# Mutating a nanobody against Ap4A hydrolase

The target was the diadenosine tetraphosphate (Ap4A) hydrolase of Thermoflavifilum: MCPFCKKKPEDYFAESQHFAAIYNLAPIVPGHSLVIPKQHVESLFDLPDEAFVEMMKFSKRIMKFLCDYFHTNAFDWAIQEKPPAGQSVAHLHLHLIPRYENDLPLPGDWYVQMVASEKQQIDVHMRARLSEEALQQMTERLKQAAAAYFTSN

The starting binder was a 125-residue nanobody: QVQLVESGGGSVQAGGSLRLSCAASGRTSDLFFMAWFRQAPGKERENVAVIVFVPVMTYYAESVKGRFTISRDNAKNTVYLQMNSLKPEDTAVYYCAASEEPIVGRIKPSYVTYWGQGTQVTVSS

Modelled complex:
């Protein structure tokens, strides 16, 4: 079963009509999050234009929130479509990666770290994964902060 | 409430090593980072090392890079500072610090929510 399809509303820190924001189980830096369709959609090309616009608007709002919450203005976005691009889970997901001074040895090293993170989404025995408790705690912190953020802004 | 108790301080000759420990108790689940600061007589309290928890990332002052290592034992809610190749300039009271504030990187004292009581480290020449 797809691990993203198992996600329930309590696992989201924010949502739109058709999309959810979740904290990454294997984040490469603090704030590394995913935007996913709530239903099982495998390819970006399977999204109708209206859903794609919703995804982009929602993701922009989430990225701004993450940047403000983590006190940065730098970030990377990536969709890895299909296994040749490094995708490990066949469920469309957009990576939202806040960036910080000296967070990685080189600015481009996020890609290597993200490829490793993708593999950890499906392998429950990988040591770089967050514990279920740590993931739940971070999700709840972000959910409360996002609710306050979007009410005020 | 979070309470921080430091231990492991003491006196050592230059070139030696010490390992500081900071045990956290209370409502520790909300902590975003823990850190070590130090304050030499007549000087401002300065950040020495930071460990951020989700995911684990570490940051160091330039003066201690390569010599000091911060680490965490999640099972015991304890953070360590391994101090190697100690110099007389490292002589200070070392303070454990913690906060729920989601700051990534080096930490100013103003972002700290909880302070320990401090432990003396003395490095003789």
């Amino acid at each position: 079963m797809c691990p993203f399809c198992k996600k329930k509303p309590e696992d989201y820190f924010a949502e739109s009509q058709h999309f959810a924001a979740i904290y990454n189980l294997a984040p490469i830096v603090p704030g590394h999050s995913l935007v996913i369709p709530k239903q099982h959609v495998e390819s970006l090309f399977d999204l109708p234009d209206e859903a794609f616009v919703e995804m982009m608007k929602f993701s922009k709002r989430i990225m701004k929130f993450l940047c403000d919450y983590f006190h940065t203005n730098a970030f990377d976005w990536a969709i890895q479509e299909k296994p040749p691009a490094g995708q490990s889970v066949a469920h469309l997901h957009l990576h939202l990666i806040p960036r910080y001074e000296n967070d990685l040895p080189l600015p481009g090293d996020w890609y290597v770290q993200m490829v490793a993170s993708e593999k950890q989404q499906i392998d429950v025995h990988m040591r770089a994964r967050l514990s279920e408790e740590a993931l739940q705690q971070m999700t709840e912190r972000l959910k409360q902060a996002a609710a306050a953020y979007f009410t005020s802004n | 409430q979070v309470q921080l108790v430091e231990s492991g301080g003491g006196s050592v000759q230059a070139g030696g090593s010490l390992r500081l420990s900071c045990a956290a108790s209370g409502r520790t689940s909300d902590l975003f980072f823990m850190a070590w600061f130090r304050q030499a007589p007549g000087k401002e309290r300065e950040n020495v090392a930071v460990i951020v928890f989700v995911p684990v990332m570490t940051y160091y002052a330039e003066s201690v890079k390569g010599r000091f290592t911060i680490s965490r034992d999640n099972a015991k809610n304890t953070v360590y500072l391994q101090m190697n190749s100690l110099k007389p300039e490292d002589t200070a009271v070392y303070y454990c610090a913690a906060s729920e504030e989601p700051i990534v990187g080096r930490i100013k004292p103003s972002y700290v929510t909880y302070w320990g009581q401090g432990t003396q480290v003395t490095v003789s020449s």

Numbering runs sequentially along each chain, not by an antibody scheme. All structures and outcomes were computed rather than measured in an assay.

The site combined a nonpolar target loop, P27 to P30, with strand residue Y23, helical residues Y69, F70, M138 and R141, and further loop residues H71, Y100 to D103, and L130. All three of the nanobody's binding loops (CDRs) reached it. Each variant was built on the best design so far, called the template.

## S29I, F32Y and V104I

Binder S29 grazed target Q137, F32 rested against target F70 and R141, and V104 against target P30 and Y100. Of the template and this triple variant, the better predicted binder was the template, by far. The variant could not be placed reliably on the target, and no single mutation could be blamed.

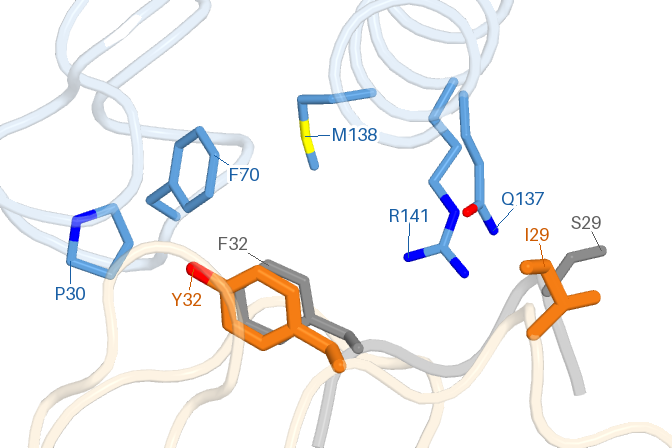
F32Y and S29I near target F70, Q137 and R141, with old side chains gray, new ones orange and target residues blue. Dashes in these pictures mark polar contacts in a single prediction; some don't hold up in repeat predictions, and the text doesn't count them.

## V54T, P55E and I103E

Binder V54 touched target Y23, L130 and M138, P55 lay on target P27, V29 and P30, and I103 met target H71. The variant was predicted to bind less tightly than the template, and its position was uncertain. Making three nonpolar contacts polar or charged probably raised the cost of shedding water.

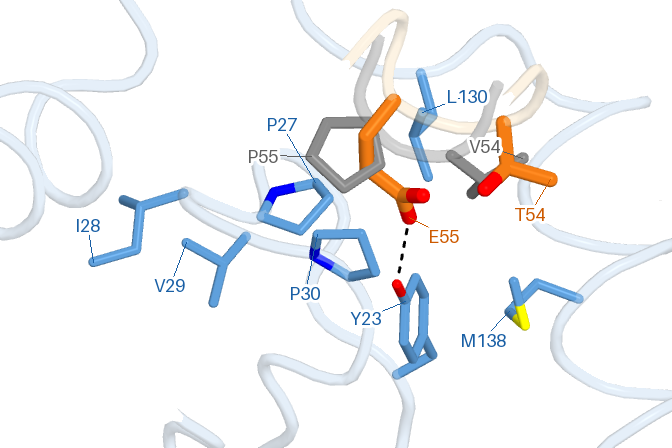
P55E and V54T beside target Y23, P27 to P30, L130 and M138.

## Y59W

Binder Y59, in CDR2, brushed target E101, N102 and D103. The predicted outlook for tryptophan was positive, and the variant became the template. W59 made no persistent target contact, so the contacts did not explain the gain.

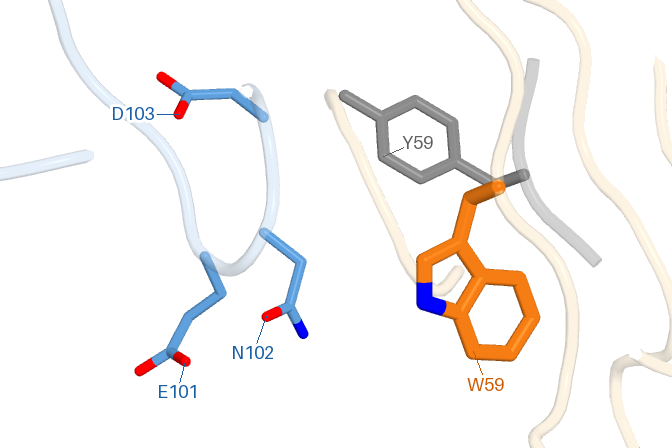
Y59W beside target E101, N102 and D103.

## S29K

Lysine brought a positive charge to binder position 29, where serine had only skimmed target Q137. Versus the template, S29K was predicted to bind about equally well, and it was not kept. K29 lightly touched target Q137 and R141, suggesting a position too peripheral to matter much.

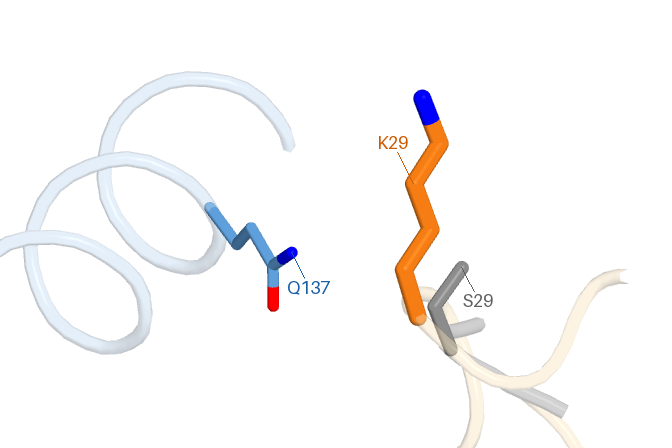
S29K near target Q137.

## F32R

In this template, binder F32 lay against target P30 and F70. Arginine was computed to be strongly unfavorable and was discarded. No dependable binding arrangement emerged, plausibly because a flexible, charged side chain suited those nonpolar rings poorly, especially near positively charged target R141.

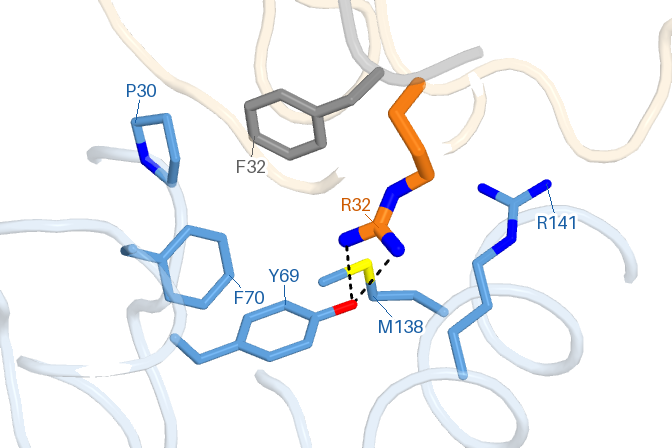
F32R among target P30, Y69, F70, M138 and R141.

## F53W

Binder F53, in CDR2, had no lasting contact with the target. Of the template and the F53W variant, the better predicted binder was the variant, which became the template with Y59W retained. W53 made no lasting contact either, so any benefit was presumably indirect, perhaps through the shape of the loop.

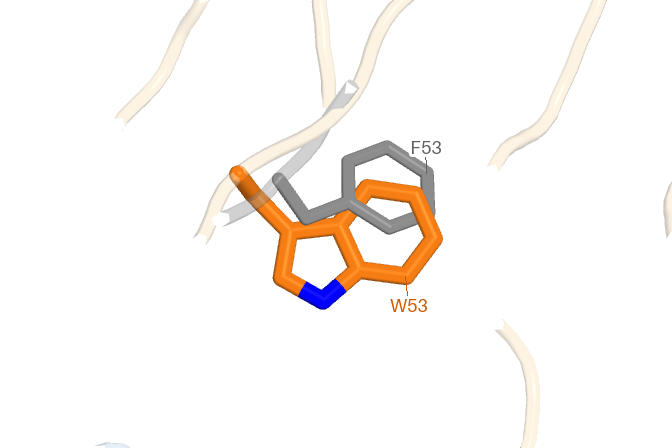
F53W, with no target residue close enough to be drawn.

## M57Y

Binder M57 nestled against target V29, P30 and D103. The tyrosine variant was modelled as binding less tightly than the template, so methionine stayed. Y57 still touched target P30 and D103 and added a hydrogen bond to the backbone of target E101, but lost target V29. Flexible methionine probably fitted this surface better than a rigid ring, despite the new bond.

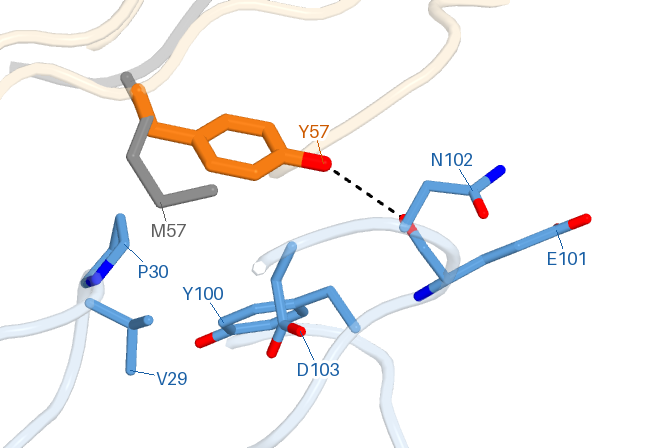
M57Y beside target V29, P30 and Y100 to D103.

## P55L

Binder P55 sat on target P27, V29 and P30. The predicted outlook for leucine was strongly negative, and proline remained. The variant had no reliable placement. Since leucine is also nonpolar, proline's compact shape or its restraint of the backbone probably mattered.

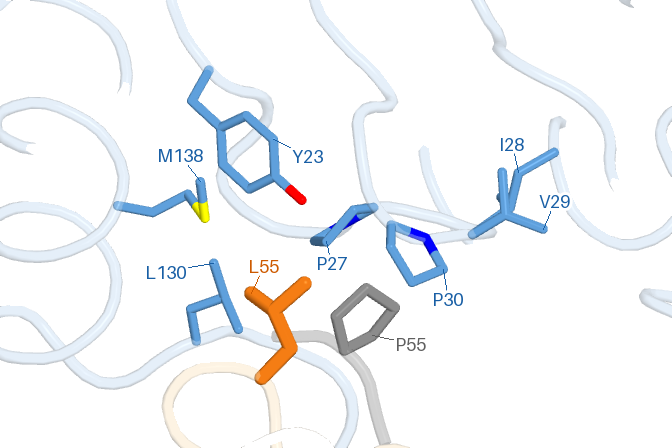
P55L beside target Y23 and P27 to P30.

## T113D

Binder T113, in CDR3, made no sustained target contact. Versus the template, T113D was expected to bind about equally well, and it was not adopted. D113 likewise stayed clear of the target, which probably explained why its charge was tolerated.

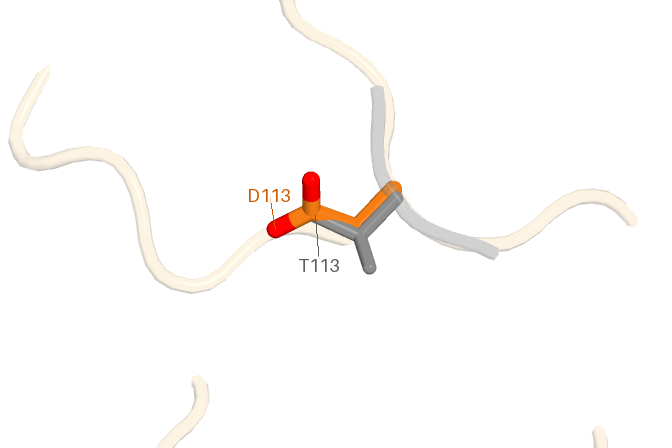
T113D, with no target residue near enough to be shown.

## F32E, V54F and P102Q

Binder F32 contacted target F70 and R141, V54 met target Y23, L130 and M138, and P102 lay against target Y69 and F70. Together the mutations were computed to be highly unfavorable, and the template stood. No trustworthy complex emerged. Polar groups facing aromatic rings, or crowding at position 54, could have been responsible, but their effects were not separable.

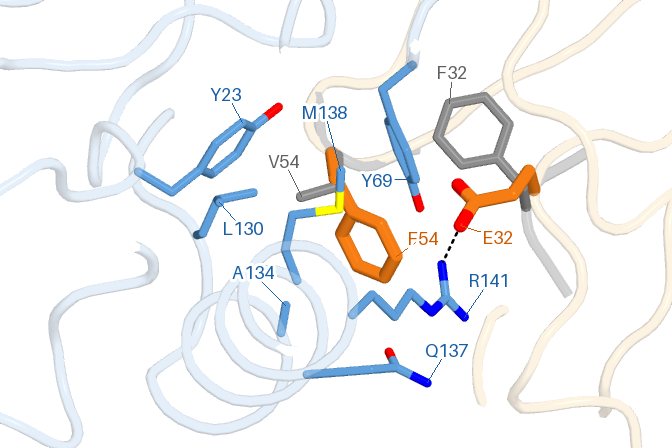
V54F and F32E among target Y23, Y69, L130, M138 and R141.

## P102Y

This mutation changed only the binder proline resting on target Y69 and F70. Of the two designs, the template was much the better predicted binder and was retained. Y102 touched target P30, F70 and M138 but not Y69, while binder F32 lost its contact with target F70. The larger ring apparently disturbed a patch shared by CDR1 and CDR3.

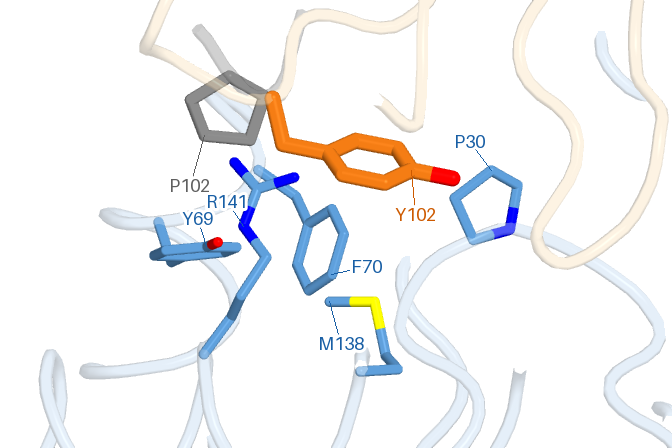
P102Y among target P30, Y69, F70 and M138.

## V54A, I103F and R106M

Binder V54 touched target Y23, L130 and M138, I103 met target H71, and R106 had no regular partner. The variant was predicted to bind more tightly than the template and replaced it.

A54 preserved a backbone hydrogen bond to target Y23 but packed only against target L130. F103 still met target H71, M106 had no regular partner, and binder W59 gained a hydrogen bond to the backbone of target N102. Alanine may have let CDR2 settle, or phenylalanine may have suited the histidine ring, but no mutation could be credited alone.

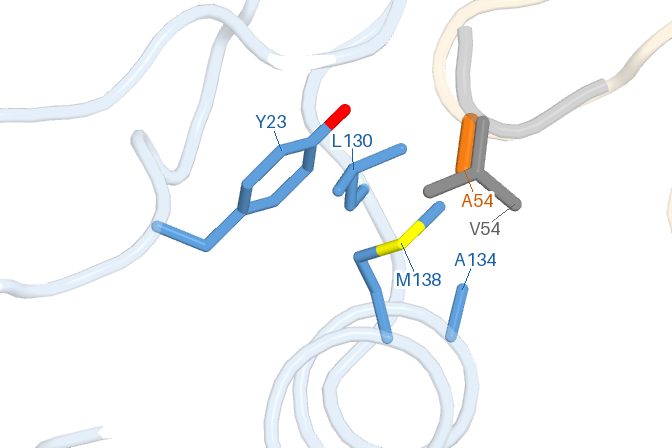
V54A beside target Y23, L130, A134 and M138.

## D30E

Binder D30 hydrogen-bonded to target R141 through its backbone. The predicted outlook for glutamate was neutral, and aspartate stayed. E30 made the same bond, which presumably depended little on side-chain length.

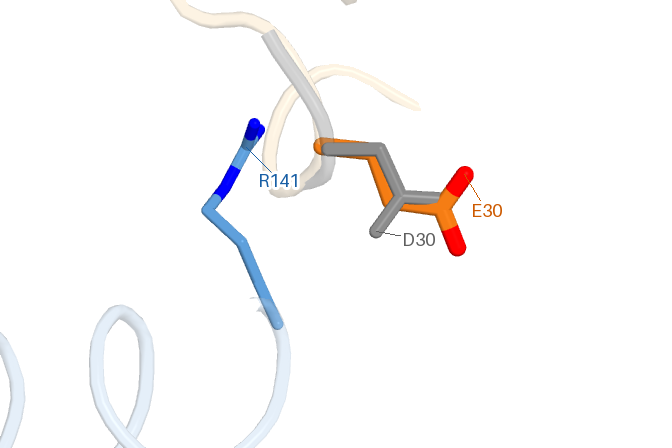
D30E beside target R141.

## F32N

Small, polar asparagine replaced the binder ring lying against target F70 and R141. Versus the template, F32N was predicted to bind worse and was dropped. N32 hydrogen-bonded to target R141 but did not touch target F70. Binder S29 gained a backbone hydrogen bond to that arginine, while binder D30 and E100 lost theirs. The new bonds apparently could not offset these losses.

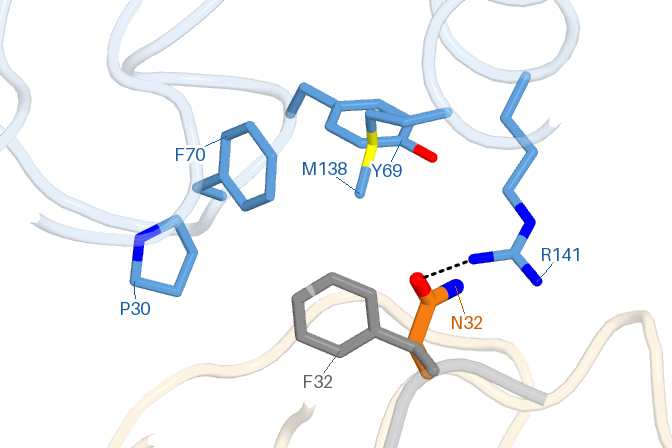
F32N near target P30, F70 and R141.

## F32L

Leucine offered target F70 and R141 a nonpolar partner without the ring of binder F32. The mutation was computed to be unfavorable and was not kept. L32 touched target R141 but not F70. Binder S29 gained a backbone hydrogen bond to the arginine, binder E100 lost its own, and binder W59 met target D103. Nonpolar character alone seemed insufficient without the ring's reach and flat face.

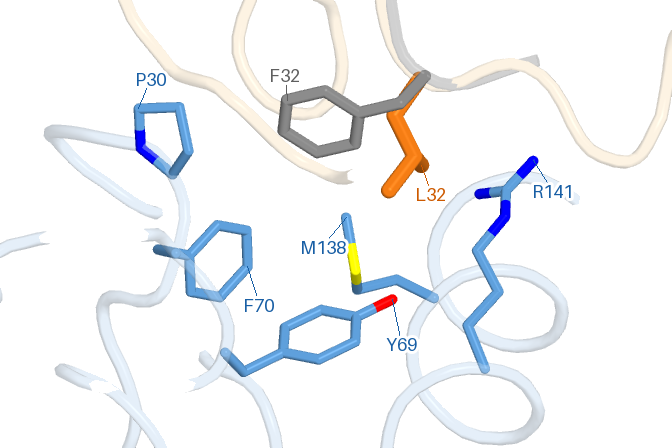
F32L near target P30, F70 and R141.

## F53W, V54A, Y59W, I103F and R106M combined

The best design carried these five mutations, had a confidently modelled interface, and was predicted to bind far better than the start.

Its sequence was: QVQLVESGGGSVQAGGSLRLSCAASGRTSDLFFMAWFRQAPGKERENVAVIVWAPVMTWYAESVKGRFTISRDNAKNTVYLQMNSLKPEDTAVYYCAASEEPFVGMIKPSYVTYWGQGTQVTVSS

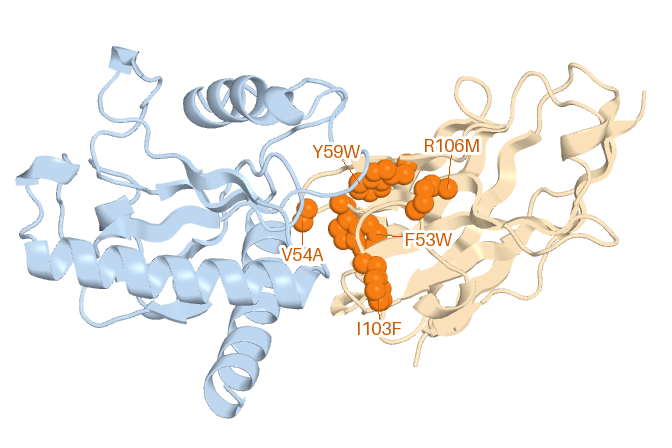
The final complex, with the target pale blue, the binder pale orange and side chains that differ from the start as orange spheres.

## What this target wants from a binder

The predictions favored a closely fitted nonpolar core. Binder F32 and P102 shared target F70, P55 covered target P27 to P30, and flexible M57 bridged target V29 and D103. Binder V104, never mutated alone, lay against target P30 and Y100.

Backbone hydrogen bonds surrounded this core, from binder D30, L31 and E100 to target R141 and from binder A54 to target Y23. Tryptophan was favored at binder positions 53 and 59, although neither gain came with a new contact at the time. Small A54, aromatic F103 and M106 were favored only as a group.

The predictions argued against replacing binder F32 with a charged, small polar or aliphatic residue, enlarging P55 or P102, or putting tyrosine at 57. The individual changes at binder positions 29, 30 and 113 made little predicted difference.